# Tuning a minibinder against an Amphi-Trp domain-containing protein

The binder covers an exposed strand edge and the neighbouring helical surface of an Amphi-Trp domain-containing protein from Actinosynnema sp. ALI-1.44. Its third strand pairs with that edge through backbone hydrogen bonds, while its helix lies across a mix of nonpolar and polar side chains.

Target sequence: MTEPSTTDTEPTAFSVFLAQHAKGRTHDELSEKLRDLILAVQDIGKAGTLTLKIGAKRVNDGQVELAAQVTTKLPDIPQASIWFATADGDLTRDDPSQIALYEENRNR

Starting binder, 79 residues: GDDKKKEAEFEFYNPNGKVLSVEAALEKDDDNYTLTLVITAYNVKEDDWPDDEDDDEFLEKILEEATEAFDELIEKLLS

Here is the predicted structure of the unmutated complex.
């Protein structure tokens, strides 16, 4: 027997939750984000994560409220830039000594 | 009390090392519970990645392994 073994597989609370929560959009989002994660890790060569958070609380006898959030942290190539830091704690792209020289020349 | 408890950890391997890890953790804050699944994908060569399966089938295997943690969540809510 090679086909789906529905007789041997019982639905779990987790599978029921994912199939029905947000009309299946949470499951679809997980699938899409997992694909994005794997492709980004392979492309960039750094690790990344996919996080599913399920918040839960009991609201009455036999009743629970469930919420789901899916997030990813894809790897990227860090971008860096160099700044000059002044004694007053300011940041500038221009060398303060060169700025003073330029200002003197312009105020002639 | 115990605000965060690791409930499960499982890993997927190829012959050269770990390709995925899944960590499930259950936290309690007052009357609220949070189950967190963190799936980490590691940098492996493309040929070493288990890419012969659909991403959907791969996800289903991950969620099957996390089902015990979800069942624990529900059990704690109803106990």
């Amino acid at each position: 027997m090679t086909e789906p073994s529905t007789t041997d597989t019982e639905p779990t609370a987790f599978s029921v939750f994912l199939a029905q929560h947000a009309k299946g959009r949470t499951h679809d989002e997980l699938s899409e984000k997992l694909r994005d994660l794997i492709l980004a890790v392979q492309d960039i060569g750094k690790a990344g994560t996919l996080t599913l958070k399920i918040g839960a609380k009991r609201v009455n006898d036999g009743q629970v409220e469930l919420a789901a959030q899916v997030t990813t942290k894809l790897p990227d190539i860090p971008q860096a830039s160099i700044w000059f830091a002044t004694a007053d704690g300011d940041l500038t792209r221009d060398d303060p000594s060169q700025i003073a020289l330029y200002e003197e020349n312009r105020n002639r | 009390g115990d605000d965060k408890k690791k409930e499960a950890e499982f890993e997927f391997y190829n012959p050269n090392g770990k390709v995925l890890s899944v960590e499930a953790a259950l936290e309690k804050d007052d009357d609220n519970y949070t189950l967190t699944l963190v799936i980490t994908a590691y940098n492996v060569k493309e040929d070493d990645w288990p890419d012969d399966e659909d991403d959907d089938e791969f996800l289903e295997k991950i969620l099957e392994e996390a089902t015990e943690a979800f069942d624990e969540l529900i059990e704690k809510l109803l106990s």

All structures and binding effects described here are predicted by computation, not measured. Each trial makes one or two swaps in the baseline, the best design so far, and they carry forward only if the result ranks better. Swapped residues always belong to the binder.

## Trial 1: E46H/D56Q

Loop residue E46 has no lasting target contact, while helix residue D56 hydrogen-bonds to target S31. E46H/D56Q ranks worse. Neither new side chain settles on the target, and binder L59 and L63 lose packing. This stretch of helix may sit less snugly, though either swap could be responsible.

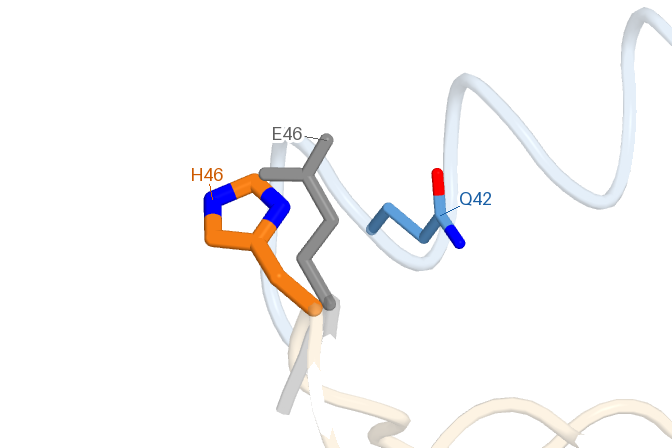
E46H is shown near target Q42, with the old side chain gray, the new one orange and the target blue. Dashes in these pictures mark polar contacts in a single prediction; the text counts only contacts that most of the models share.

## Trial 2: V38I/N43Q

V38I/N43Q changes a strand valine resting on target T49 and a loop asparagine that touches target K46 and hydrogen-bonds to the G45 backbone. The design is predicted to bind more weakly. I38 keeps its contact, but Q43 merely touches target G45, suggesting that the longer amide no longer fits the hydrogen bond.

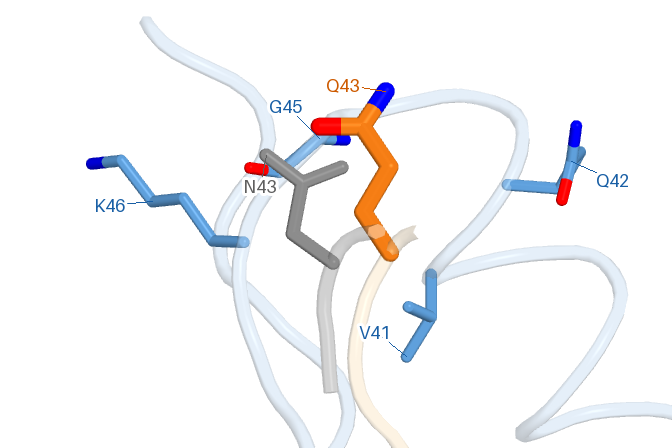
N43Q is shown with target V41, Q42, G45 and K46.

## Trial 3: F70L

F70L replaces a ring on the helix that nestles among target A13, F14, F17 and I54. It ranks worse. Leucine finds no stable contact and the binder shifts, probably because a smaller, branched side chain cannot span this aromatic patch.

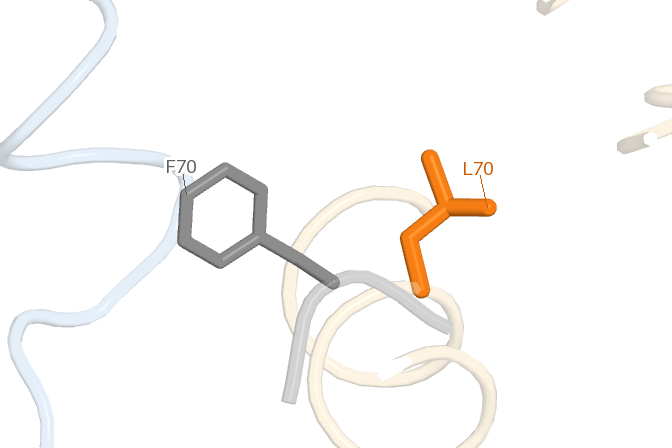
F70L is shown with the old binder overlaid on the new pose and no target residue close enough to draw.

## Trial 4: F70A/I74V

F70A/I74V removes the same ring and shortens I74, which grazes target L66 one turn along the helix. Predicted binding is weaker. A70 reaches only target F14, and V74 has no steady partner. Losing the ring is the likelier cause, although the swaps are not separated here.

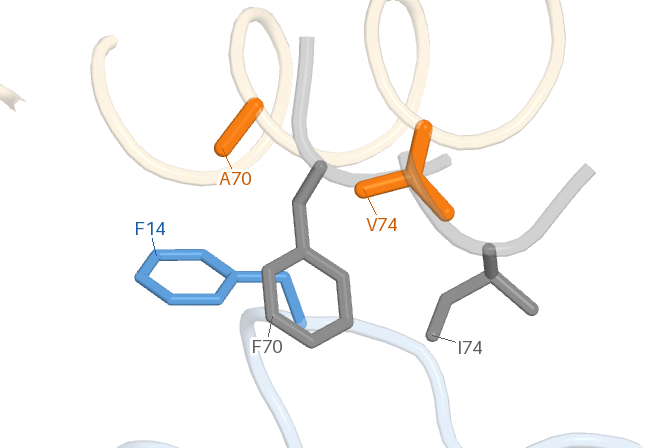
F70A/I74V is shown with target F14, the old binder overlaid on the new pose.

## Trial 5: N32S/L78Q

Strand residue N32 leans on target K57, and L78, at the helix end, brushes target R58, G62 and V64. With N32S/L78Q, the design ranks worse. S32 still meets target K57, but binder L77 no longer does, and Q78 makes no lasting contact. A polar glutamine may loosen the helix tip, or serine may support the lysine less well.

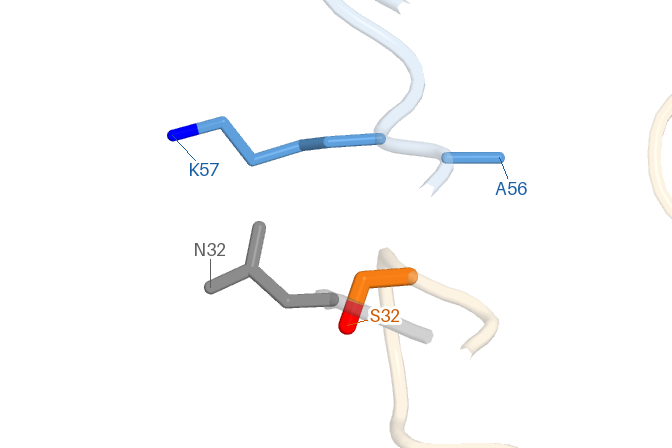
N32S is shown beside target A56 and K57.

## Trial 6: N43L/S79K

N43L/S79K alters the asparagine bonded to target G45 and the terminal serine, which just reaches target R58. The result ranks far worse. L43 moves from target G45 and K46 to V41, while K79 finds no stable partner. Leucine's side chain cannot hydrogen-bond, so this again suggests a role for asparagine's short amide, without isolating it.

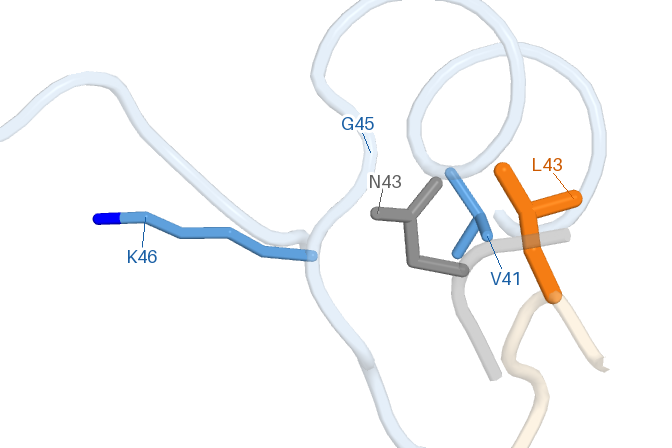
N43L is shown with target V41, G45 and K46.

## Trial 7: D56E

D56E lengthens the acid that hydrogen-bonds to target S31. The ranking is about the same. E56 only skims target H27 and S31, so that bond appears dispensable, and its loss alone is unlikely to explain trial 1.

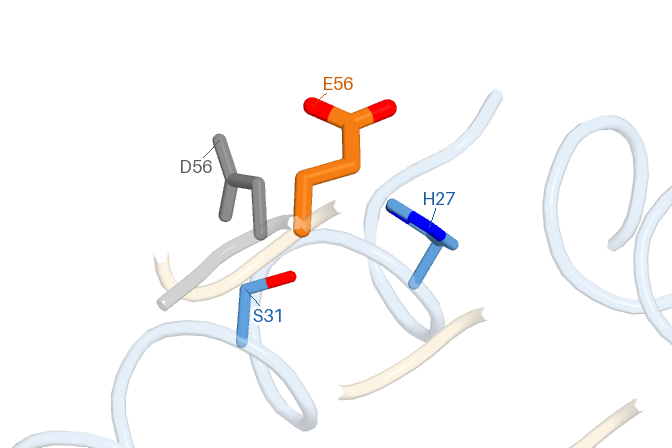
D56E is shown with target H27 and S31.

## Trial 8: D55H

Early in the helix, D55 lies against target R35 and forms a salt bridge with it. D55H ranks better and becomes the baseline. Histidine stays against the arginine without the salt bridge. The contacts do not explain the gain, though a ring can stack on arginine, and exposed salt bridges often contribute little because water competes for both charges.

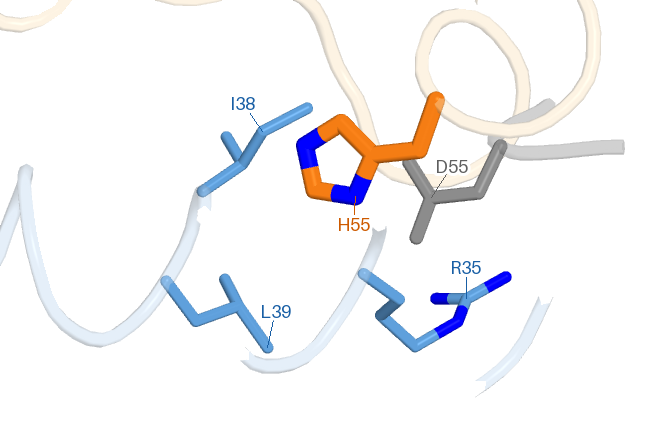
D55H is shown with target R35, I38 and L39.

## Trial 9: I39V/L59V

I39V/L59V trims a strand residue lying against target L50 and a helix residue touching target L30, S31 and L34. The pair ranks worse. V39 keeps its backbone hydrogen bond but loses its packing, and V59 only grazes target L34. Binder L63 also leaves target L18. The shorter side chains probably underfill the nonpolar core.

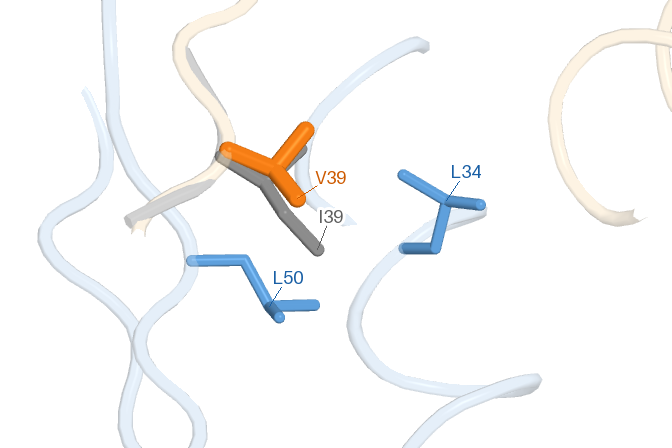
I39V is shown with target L34 and L50.

## Trial 10: T36E/D71Q

On the strand, T36 touches target K53; on the helix, D71 hardly reaches target A13. T36E/D71Q is predicted to bind more tightly, and both swaps join D55H in the baseline.

E36 lies along target T51 and K53, and Q71 settles on target A13. Binder E60 gains a hydrogen bond to target H27, while binder L35 and F70 lose packing against target I54. Glutamate may complement the lysine's charge, and neutral glutamine may suit the alanine better than an acid does. Neither swap can be credited alone.

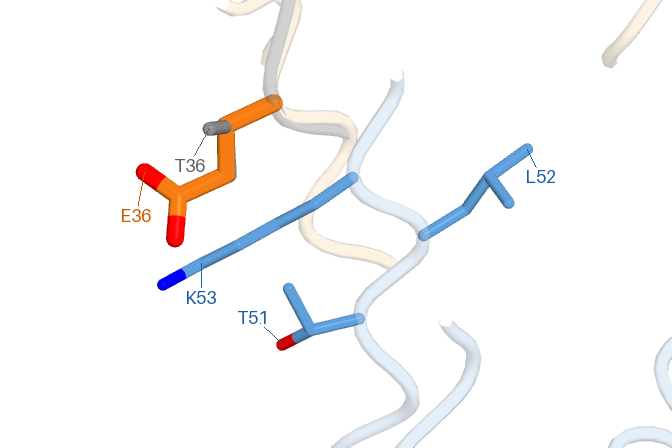
T36E is shown with target T51, L52 and K53.

## Trial 11: F70W

F70W enlarges the ring that now touches target A13, F14 and F17. This ranks worse. W70 keeps target F14 and F17, trades A13 for L66, and hydrogen-bonds to the T12 backbone. Contacts also rearrange around the distant binder V44. With smaller replacements also faring worse, the site seems to favor phenylalanine's shape.

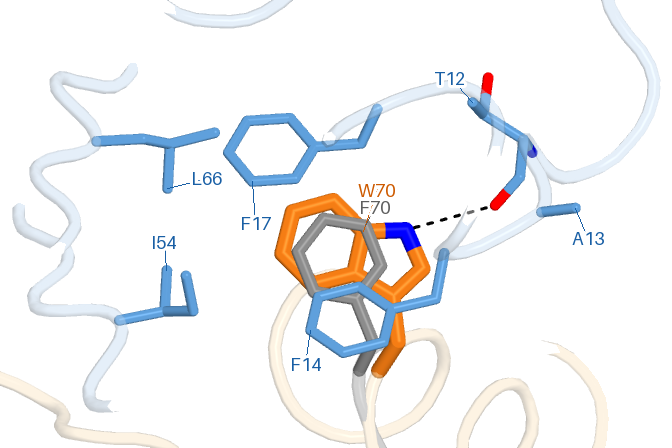
F70W is shown among target T12, A13, F14, F17, I54 and L66.

## Trial 12: L37T/L63A

Binder L37 reaches from the strand to target F14 and L52, and L63 from the helix to target F14, S15 and L18. L37T/L63A is predicted to bind far more weakly. T37 retains only the backbone bond to target L52, and A63 loses target L18. Removing nonpolar bulk around target F14 probably leaves a poorly filled core.

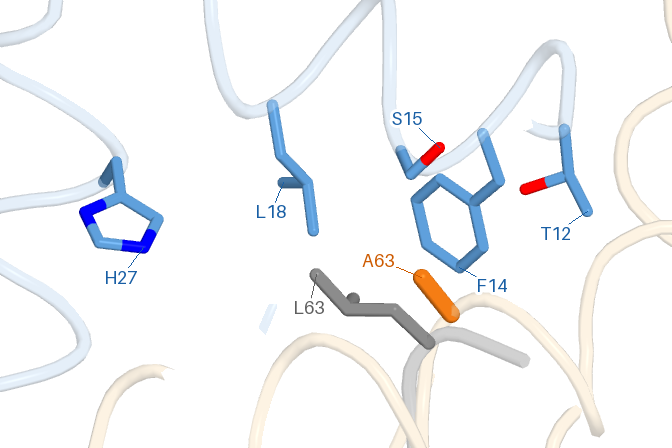
L63A is shown with target T12, F14, S15, L18 and H27.

## Trial 13: V44I

V44I adds a carbon to a loop residue with no persistent target contact. The design ranks about the same. I44 makes no such contact either, so the extra bulk presumably goes unused.

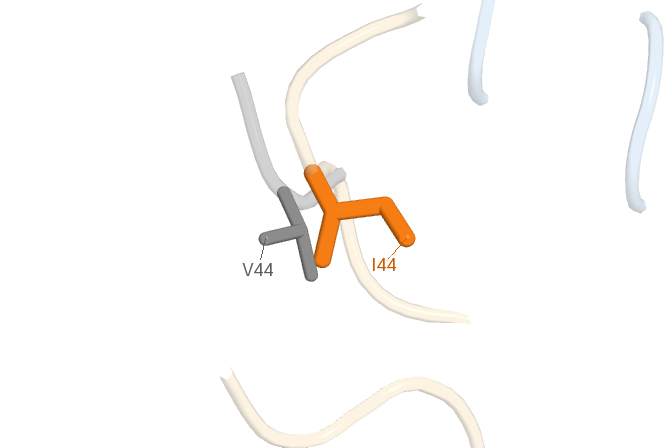
V44I is shown with no target residue close enough to draw.

## Trial 14: T34E/I39T

T34E/I39T changes two strand residues: T34 skims target K53, I54 and G55, and I39 rests on target L50. Predicted binding is essentially unchanged. E34 now lies against target K53, while T39 keeps only its backbone bond. A gain may offset a loss, or packing at position 39 may matter little, which would point to L59V in trial 9.

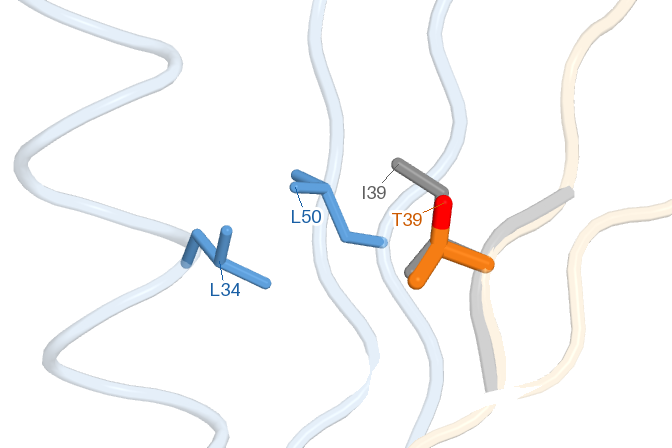
I39T is shown with target L34 and L50.

## Trial 15: E64S

E64S shortens a helix side chain that leans on target T12. The ranking hardly moves. Serine only brushes that threonine, suggesting that the original contact contributes little.

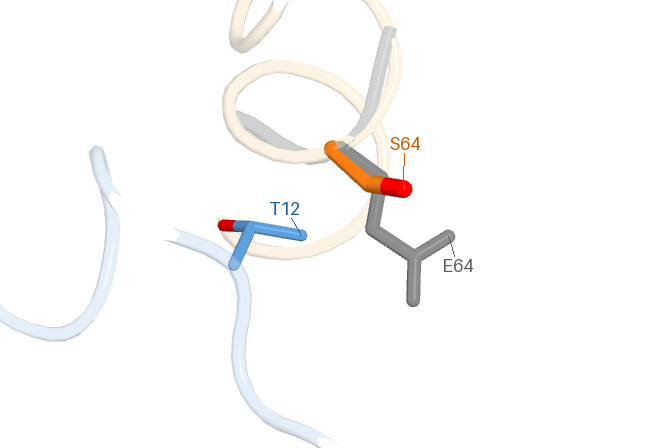
E64S is shown beside target T12.

## Trial 16: T67P

In mid-helix, T67 touches and hydrogen-bonds to target T12. T67P ranks far worse. Proline only grazes target F14, and binder E64, F70 and L73 all lose packing. Because proline lacks the backbone NH that a helix relies on, it probably distorts the helix as well as removing the bond to the target.

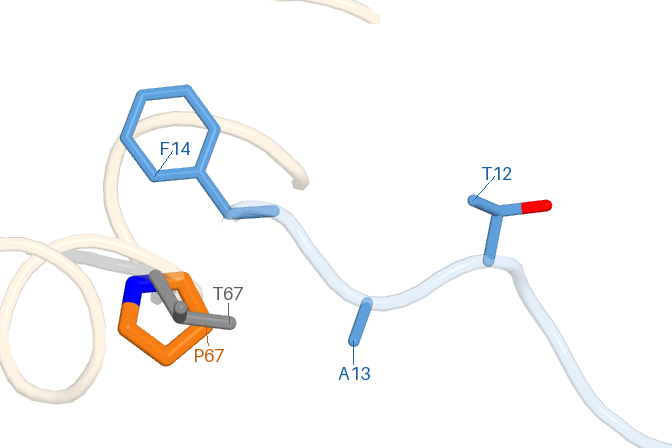
T67P is shown with target T12, A13 and F14.

## Trial 17: W49I

W49I replaces a loop tryptophan lying on target I38 and Q42. It ranks about level with the baseline. I49 has no steady partner, but binder P50 and F58 now meet target I38 and may compensate for the missing ring.

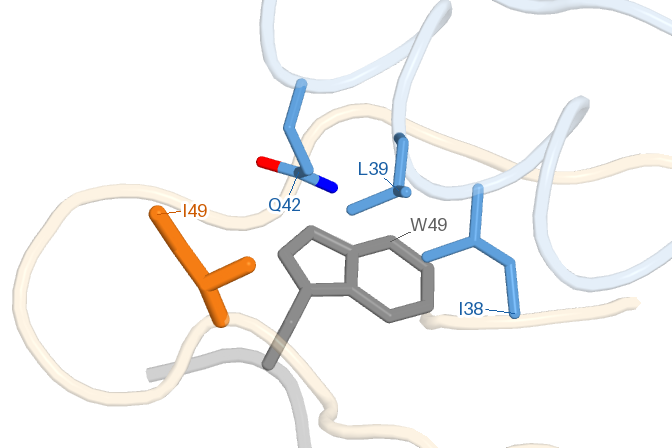
W49I is shown with target I38, L39 and Q42.

## Trial 18: D56T

D56T puts a neutral, branched residue in place of the acid bonded to target S31. Predicted binding stays about the same. T56 makes only glancing contact with that serine, again suggesting that the hydrogen bond is optional.

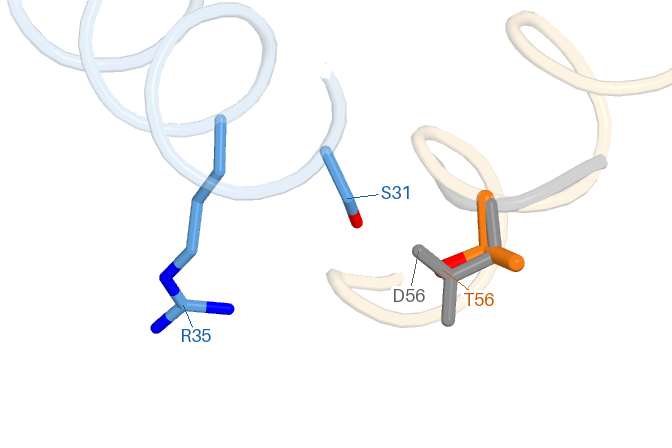
D56T is shown with target S31 and R35.

## The resulting design: T36E/D55H/D71Q

The best design is the baseline from trial 10, carrying T36E/D55H/D71Q. It ranks better than the start, and its interface is predicted with confidence.

Final sequence: GDDKKKEAEFEFYNPNGKVLSVEAALEKDDDNYTLELVITAYNVKEDDWPDDEDHDEFLEKILEEATEAFQELIEKLLS

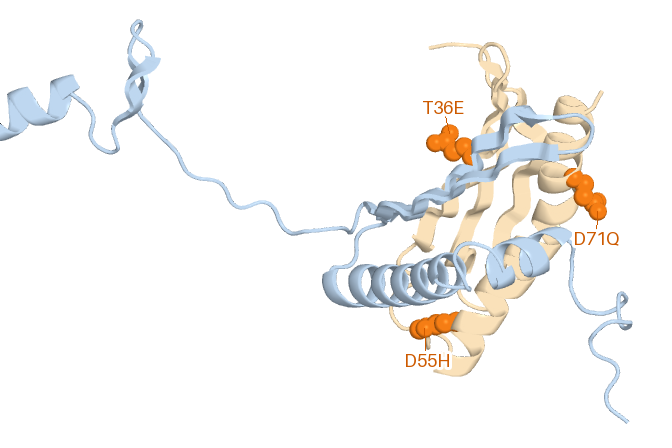
The final complex is shown with the target pale blue, the binder pale orange and the T36E/D55H/D71Q side chains as orange spheres.

## What this target wants from a binder

The predictions favor a paired strand beside a well-filled nonpolar core. Binder Y33, L35, L37, I39 and A41 supply the backbone hydrogen bonds. Around target F14, phenylalanine is the best residue tried at binder position 70. Leucines appear to suit positions 37 and 63, along with 59 nearby, though that evidence comes from paired swaps.

At the rim, the predictions favor histidine at 55 against target R35, and the combination of glutamate at 36 near target K53 with glutamine at 71 near target A13. They support keeping threonine at 67 and, less directly, asparagine at 43. Positions 44, 49, 56 and 64 each tolerate the single swaps tried.

The changes to avoid, by these predictions, are shrinking the core leucines, resizing the ring at 70, giving up the short amide at 43 and placing proline in the middle of the helix.